Editing an antibody Fv against human SSRP1

The starting design was an antibody Fv modelled against part of human SSRP1, a subunit of the histone chaperone FACT. All structures and binding changes described here were predicted by computation, not observed in experiments.

Target sequence: GPMAETLEFNDVYQEVKGSMNDGRLRLSRQGIIFKNSKTGKVDNIQAGELTEGIWRRVALGHGLKLLTKNGHVYKYDGFRESEFEKLSDFFKTHYRLELMEK

Starting design: VH: QVQLQESGPGLVAPSQSLSITCTVSGFSLTGADMNWVRQPPGKGLEWLGMISRGGNTFYNSALKSRLSISKDNSKSQVFLKMNSLHTDDTARYYCARDDFIFIEYWGQGTTLTVSS VL: DIVLTQSPASLSASVGETVTITCRASGNLNNLVAWYQQKQGKSPQLLVYSARTLKDGVPSRFSGSGSGTQYSLKINSLQPEDFGSYYCQHLNTQPRTFGGGTKLEIK

Binder residues carry H: or L: for the heavy or light chain, and unprefixed residues belong to the target. Numbering is sequential along each chain.

The Fv sat on a group of target strands rich in basic side chains. H:Asp33 in CDR-H1 and H:Asp98 in CDR-H3 formed salt bridges with Lys35, and H:Asp99 formed one with Arg26. Beside them, H:Phe100 lay against Arg24, Arg26 and Ile33, while H:Ile101 covered Ile33, Lys35 and Val42. In CDR-H2, H:Arg53 paired with Asp22, and H:Phe58 rested on Thr39 and Gly40. From CDR-L1, L:Asn30 hydrogen-bonded to Asn44, and L:Leu32 met Val42 and Asn44. Each candidate was made from, and compared with, the best design so far, called the incumbent.

Carrying L:N31W, the binder was predicted to bind worse than the starting design. L:Asn31 in CDR-L1 had only grazed Asn44 and Gln46, whereas the tryptophan lay against Gln30 and Ile33. Other contacts shifted too, with H:Phe58 losing Gly40. The bulky indole may have disturbed the fit, so finding new surface was not enough.

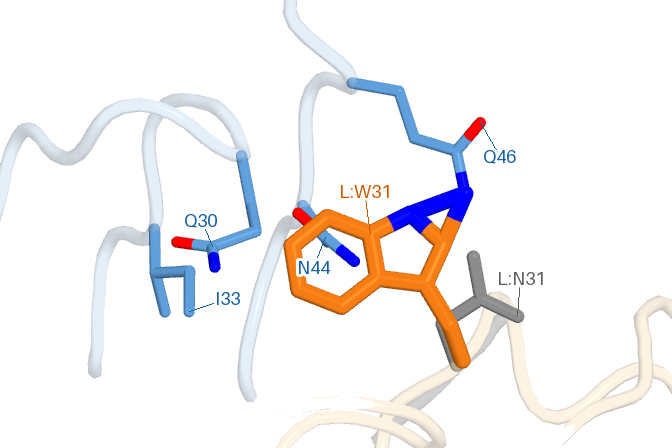
L:N31W near Gln30, Ile33, Asn44 and Gln46, with the old side chain in gray, the new one in orange and target residues in blue. Throughout, dashed lines are the polar contacts of just the one model drawn; the text follows the consensus of the predictions, so the two can differ.

Per the model, binding after H:F58Y/L:N30S moved downward. H:Tyr58 gained a hydrogen bond to the Lys38 backbone and stayed on Thr39, but left Gly40. The shorter L:Ser30 lost the hydrogen bonding that asparagine had made with Asn44. That loss was a plausible cause, although the two edits were not tested separately.

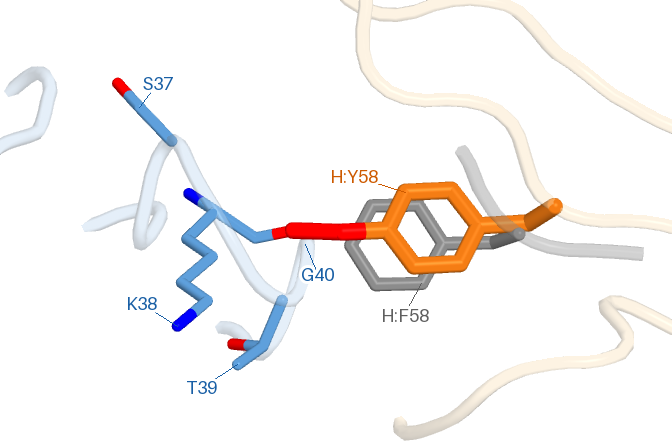
H:F58Y beside Ser37, Lys38, Thr39 and Gly40.

When H:S52A/L:N92F was introduced, predicted binding held steady. H:Ala52, like the serine, only brushed Ser37. In CDR-L3, L:Phe92 leaned on Lys41 and made a backbone-to-backbone hydrogen bond with Val42, which the asparagine had scarcely reached. These additions brought no net benefit, and the incumbent stayed.

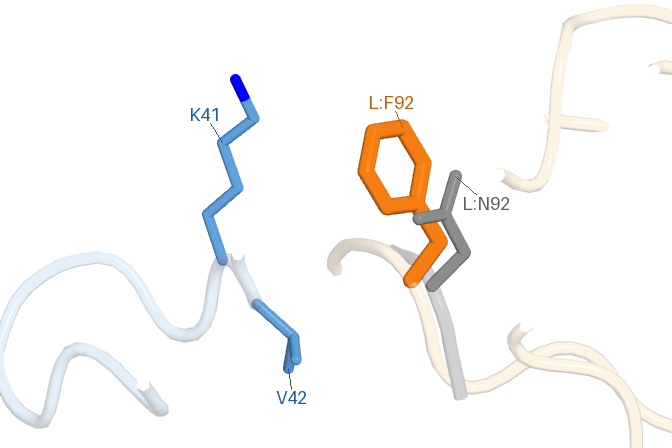
L:N92F beside Lys41 and Val42.

Judged against the incumbent, the H:D33G/H:D98T candidate had a far looser predicted hold. Both carboxylates that had paired with Lys35 were gone, and the model could not place the binder reliably. Lys35 probably needed an acidic partner, but this double edit could not show which aspartate mattered more.

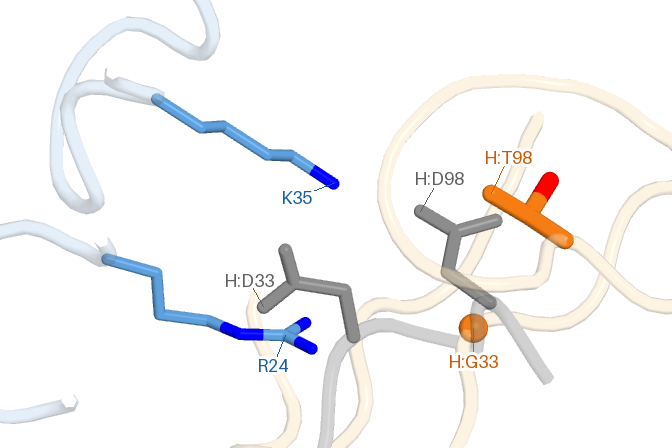
H:D33G/H:D98T with Arg24 and Lys35.

On introducing L:N31Y, we saw tighter predicted binding, and this candidate became the incumbent. The tyrosine settled against Gln46, which the asparagine had hardly touched. A flat ring can cover a glutamine side chain well, and this one apparently suited the site better than the larger tryptophan, which had ended up against other residues.

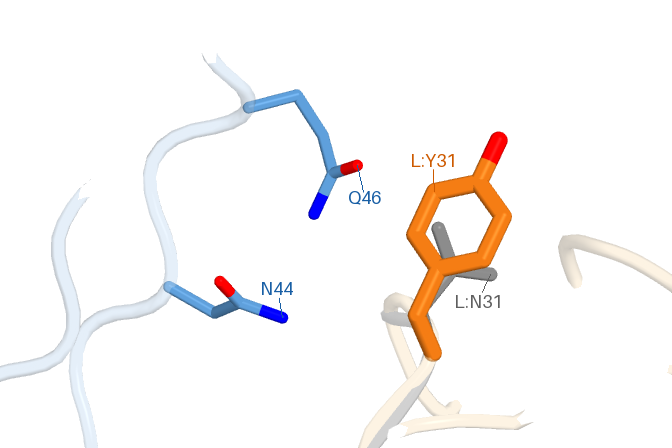
L:N31Y beside Asn44 and Gln46.

H:I101L/L:N92K was worth a look because it improved predicted binding, and both edits were carried forward. H:Leu101 kept Lys35 and Val42 but let go of Ile33, while L:Lys92 made a backbone-to-backbone hydrogen bond with Val42. Elsewhere, H:Phe100 added packing with Leu25 and Lys35, and H:Arg53 with Asn10. The salt bridges from H:Arg53 to Asp22 and from H:Asp98 to Lys35 disappeared. Better overall seating may have outweighed those losses, but neither edit could be credited alone.

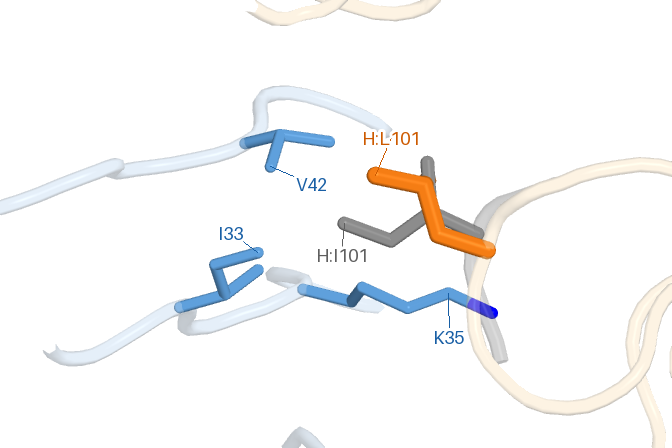
H:I101L among Ile33, Lys35 and Val42.

Carrying H:D99W, the binder was expected to bind worse than the incumbent. The aspartate's salt bridge with Arg26 gave way to a glancing contact. Tryptophan can stack against arginine, but here it did not, so the edit seemed to surrender a charge pair for little return.

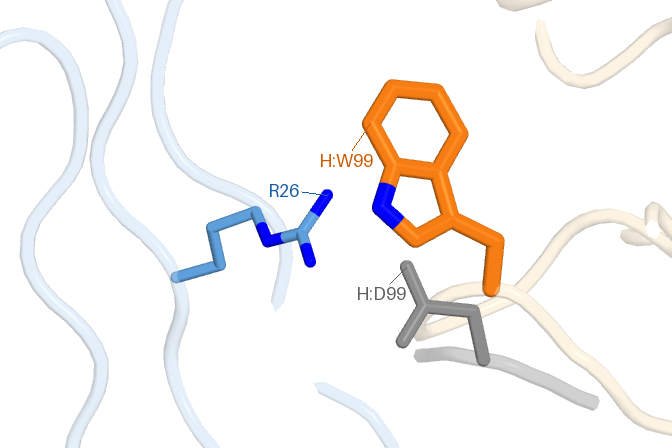
H:D99W beside Arg26.

In the model, binding after L:Y31F moved neither up nor down. Phenylalanine rested on Gln46 just as tyrosine had, suggesting that the ring supplied the benefit and the hydroxyl mattered little. The incumbent kept its tyrosine.

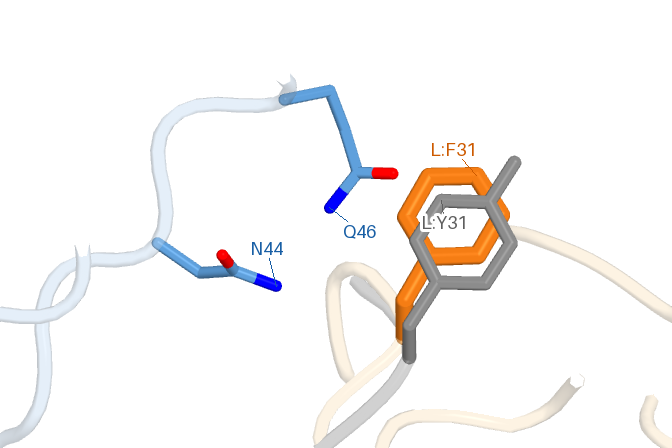
L:Y31F beside Asn44 and Gln46.

When H:F100Y was introduced, predicted binding declined sharply. H:Phe100 had nestled among Arg24, Leu25, Arg26, Ile33 and Lys35, with its backbone hydrogen-bonded to Lys35. Tyrosine gained a hydrogen bond to the Arg26 backbone but lost Leu25 and all contact with Lys35. Accommodating the hydroxyl probably displaced the ring. The same small chemical difference that had been neutral at the light-chain site was costly here.

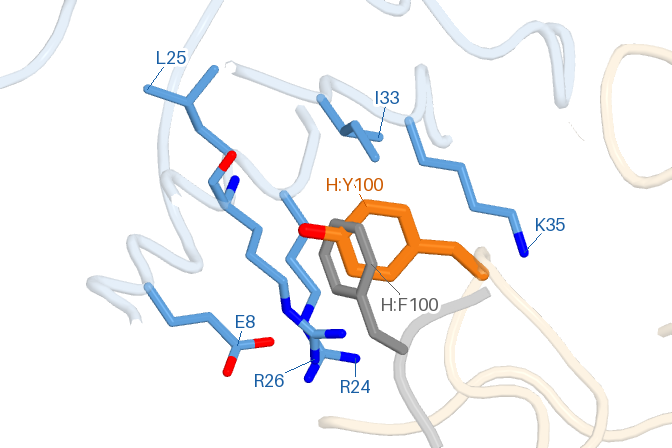
H:F100Y among Glu8, Arg24, Leu25, Arg26, Ile33 and Lys35.

Compared with the incumbent, the H:F100W candidate had a looser modelled hold. Tryptophan touched the same residues as phenylalanine but lost the backbone hydrogen bond to Lys35. H:Asp98 regained its salt bridge and H:Leu101 reached Ile33, without making up the difference. Together with the tyrosine result, this suggested a site closely fitted to a plain phenyl ring.

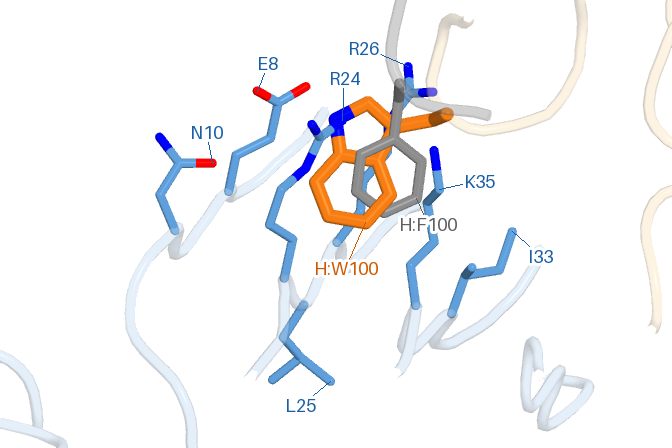
H:F100W among Glu8, Asn10, Arg24, Leu25, Arg26, Ile33 and Lys35.

With H:D33T, we saw much looser predicted binding. Neutral threonine could not replace the salt bridge to Lys35, and no dependable bound arrangement emerged. This single edit showed the importance of H:Asp33, whereas the H:Asp98 bridge had earlier lapsed in a candidate that improved.

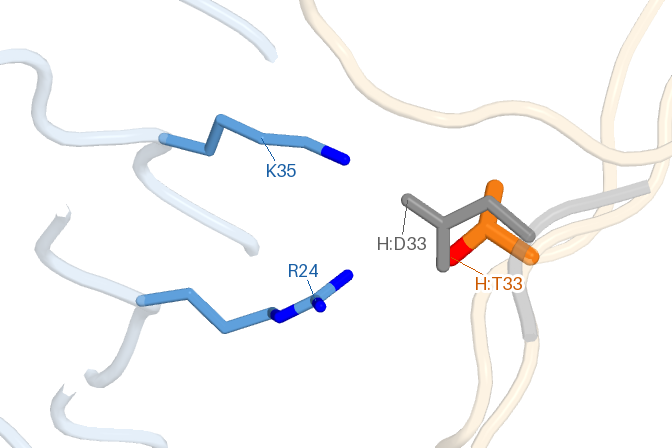
H:D33T with Arg24 and Lys35, the variant laid onto the earlier design's pose.

L:Q94M merited a look because it strengthened predicted binding, making it the new incumbent. Both side chains at this CDR-L3 position lay against Gly40. Glycine leaves the backbone accessible, and flexible, nonpolar methionine may have covered it at a lower cost in shed water than glutamine. Nearby, L:Arg96 gained a hydrogen bond to the Gly40 backbone and no longer sat close to the like charge of Lys35.

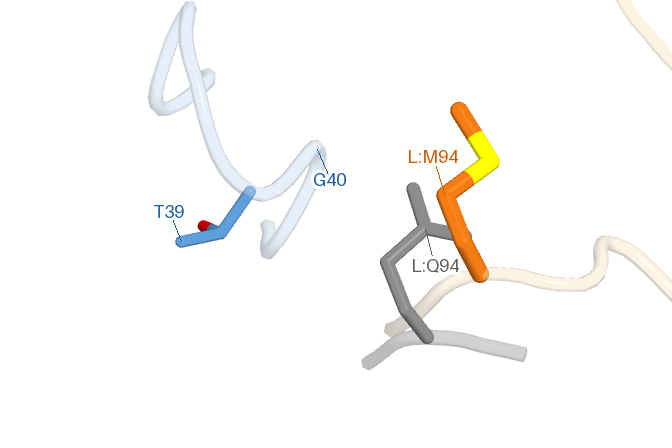
L:Q94M beside Thr39 and Gly40.

Carrying H:D33F/L:Y31L/L:L91R, the binder was predicted to bind far worse, and its position on the target became uncertain. The edits removed an aspartate that by then bridged both Arg24 and Lys35, took the ring off Gln46, and put a positive charge where L:Leu91 had skimmed Val42. Given the threonine result, losing H:Asp33 could have sufficed, so little could be learned about the light-chain edits.

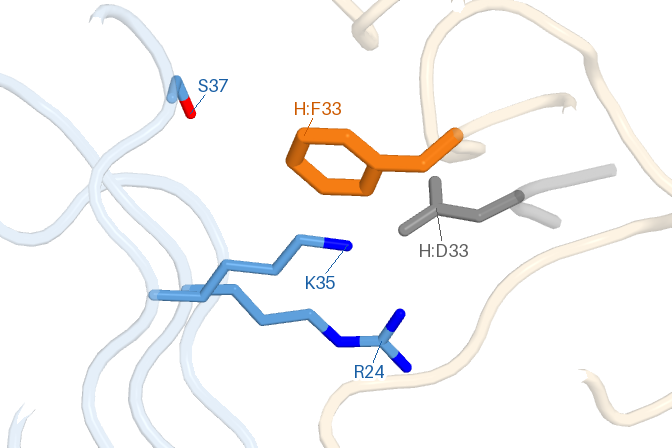
H:D33F near Arg24, Lys35 and Ser37.

According to the model, binding after H:L101V/H:F102Y/L:L91V moved upward, and all three edits entered the incumbent. The smaller H:Val101 kept Lys35 and Val42 but not Ile33, which the leucine had been touching in the preceding incumbent. H:Tyr102, like the phenylalanine, made no lasting target contact, and L:Val91 remained marginal to Val42. H:Asp98 recovered its bridge to Lys35, though H:Phe100 lost its packing there and L:Arg96 again approached that lysine. Smaller side chains may have eased the fit, but the contacts did not clearly explain the gain.

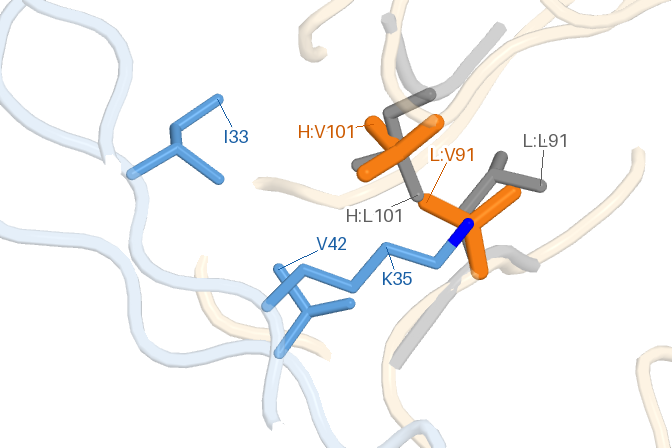
H:L101V/L:L91V near Ile33, Lys35 and Val42.

When H:F100T/L:R52Y/L:R96K was introduced, computed binding fell steeply. H:Thr100 hydrogen-bonded to Glu8 and Arg26 but gave up Leu25, Ile33 and the backbone bond to Lys35. L:Lys96 lost arginine's hydrogen bond to Gly40 while staying near Lys35, and L:Tyr52 traded a faint contact with Gln46 for one with Gln30. H:Asp33 also lost Arg24. Removing the phenyl ring was a likely contributor, though it was not isolated here.

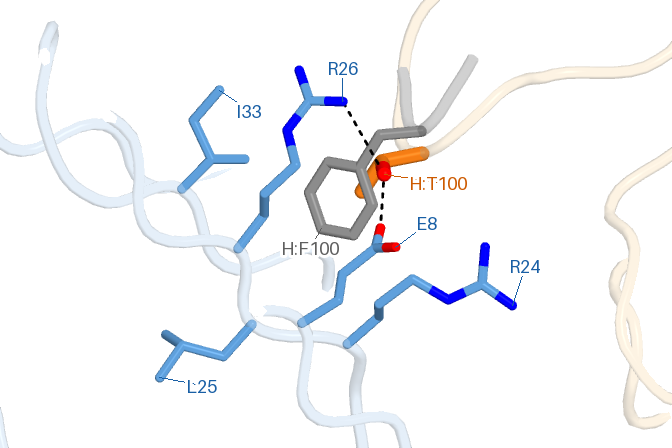
H:F100T among Glu8, Arg24, Leu25, Arg26 and Ile33.

Set against the incumbent, the H:D99Y/L:T53L candidate had a looser predicted grip. H:Tyr99 lay against Arg26 and removed the aspartate's unfavorable closeness to Glu8, but forfeited the salt bridge. L:Leu53 in CDR-L2 made fuller contact with Gln30 than threonine had, while H:Phe100 lost its backbone bond to Lys35. As with H:D99W, an aromatic ring appeared a poor substitute for the charge, although the second edit may have contributed.

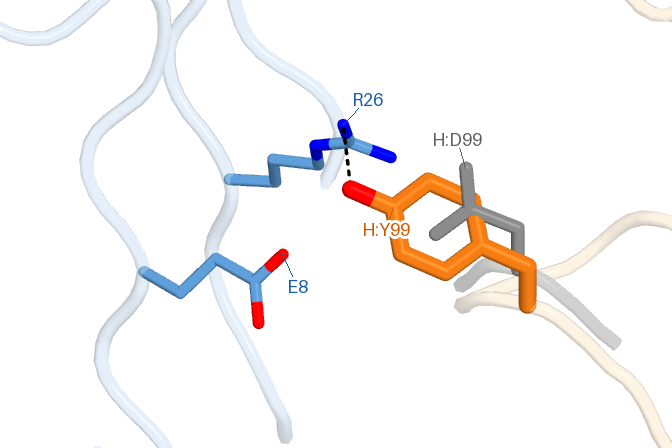
H:D99Y beside Glu8 and Arg26.

On introducing L:R52H, we saw steady predicted binding. Histidine and arginine both only skirted Gln46, and H:Arg53 lost its packing against Asn10 without evident cost. This CDR-L2 position seemed too peripheral for the swap to matter, and the incumbent stayed.

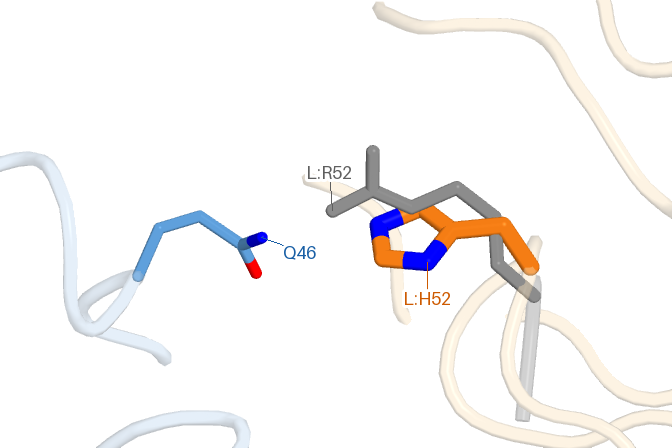
L:R52H near Gln46.

L:Y31R/L:T93G deserved a look because it impaired predicted binding. L:Arg31 stayed against Gln46 and even added a hydrogen bond to it, while L:Gly93, like the threonine, remained at the fringe near Lys41. The contacts did not account for the decline. Arginine may have been a poor replacement for a ring on this basic surface, or glycine may have made CDR-L3 too flexible.

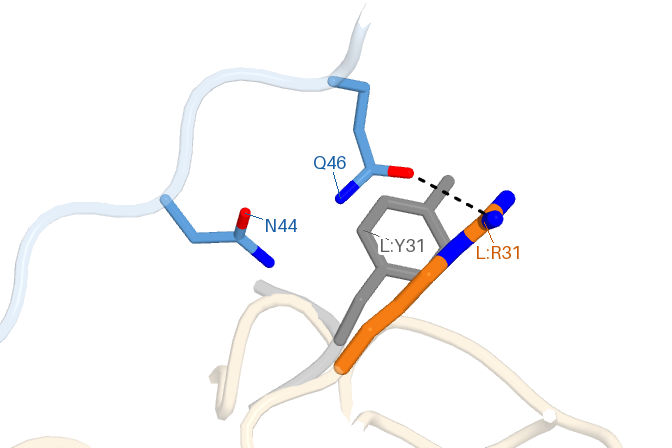
L:Y31R beside Asn44 and Gln46.

The best design overall was therefore the incumbent established by H:L101V/H:F102Y/L:L91V. Relative to the start it carried H:I101V/H:F102Y/L:N31Y/L:L91V/L:N92K/L:Q94M. It was predicted to bind far better, with a confidently modelled interface.

Final design: VH: QVQLQESGPGLVAPSQSLSITCTVSGFSLTGADMNWVRQPPGKGLEWLGMISRGGNTFYNSALKSRLSISKDNSKSQVFLKMNSLHTDDTARYYCARDDFVYIEYWGQGTTLTVSS VL: DIVLTQSPASLSASVGETVTITCRASGNLNYLVAWYQQKQGKSPQLLVYSARTLKDGVPSRFSGSGSGTQYSLKINSLQPEDFGSYYCQHVKTMPRTFGGGTKLEIK

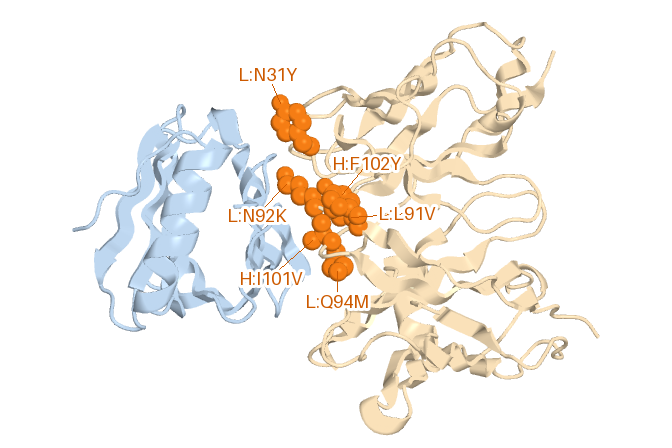
The whole final complex, with the target in pale blue, the binder in pale orange and side chains that differ from the start as orange spheres.

Taken together, the predictions favored acidic partners for the target's basic strands, with a closely fitted nonpolar group beside them. H:Asp33 paired with Arg24 and Lys35, and every candidate lacking it fared far worse. H:Asp99 served Arg26 better than the aromatic replacements, while the bridge from H:Asp98 to Lys35 came and went. H:Phe100 was the preferred ring among Arg24, Leu25, Arg26 and Ile33, with its backbone bonded to Lys35. Next to it, an aliphatic residue such as H:Val101 suited Lys35 and Val42.

Around that center, the predictions favored tyrosine or phenylalanine at L:31 against Gln46 and methionine at L:94 over Gly40. The best design also retained L:Asn30 bonded to Asn44, H:Phe58 on the Lys38 to Gly40 stretch, and hydrogen bonds from L:Lys92 and L:Arg96 to the target backbone, though none of these was tested alone. The changes to avoid were removing the charge at H:33 or H:99, enlarging or adding a hydroxyl to the ring at H:100, and placing tryptophan at L:31. New contacts often failed to help, especially when they came at the expense of these charge pairs or the fit of H:Phe100.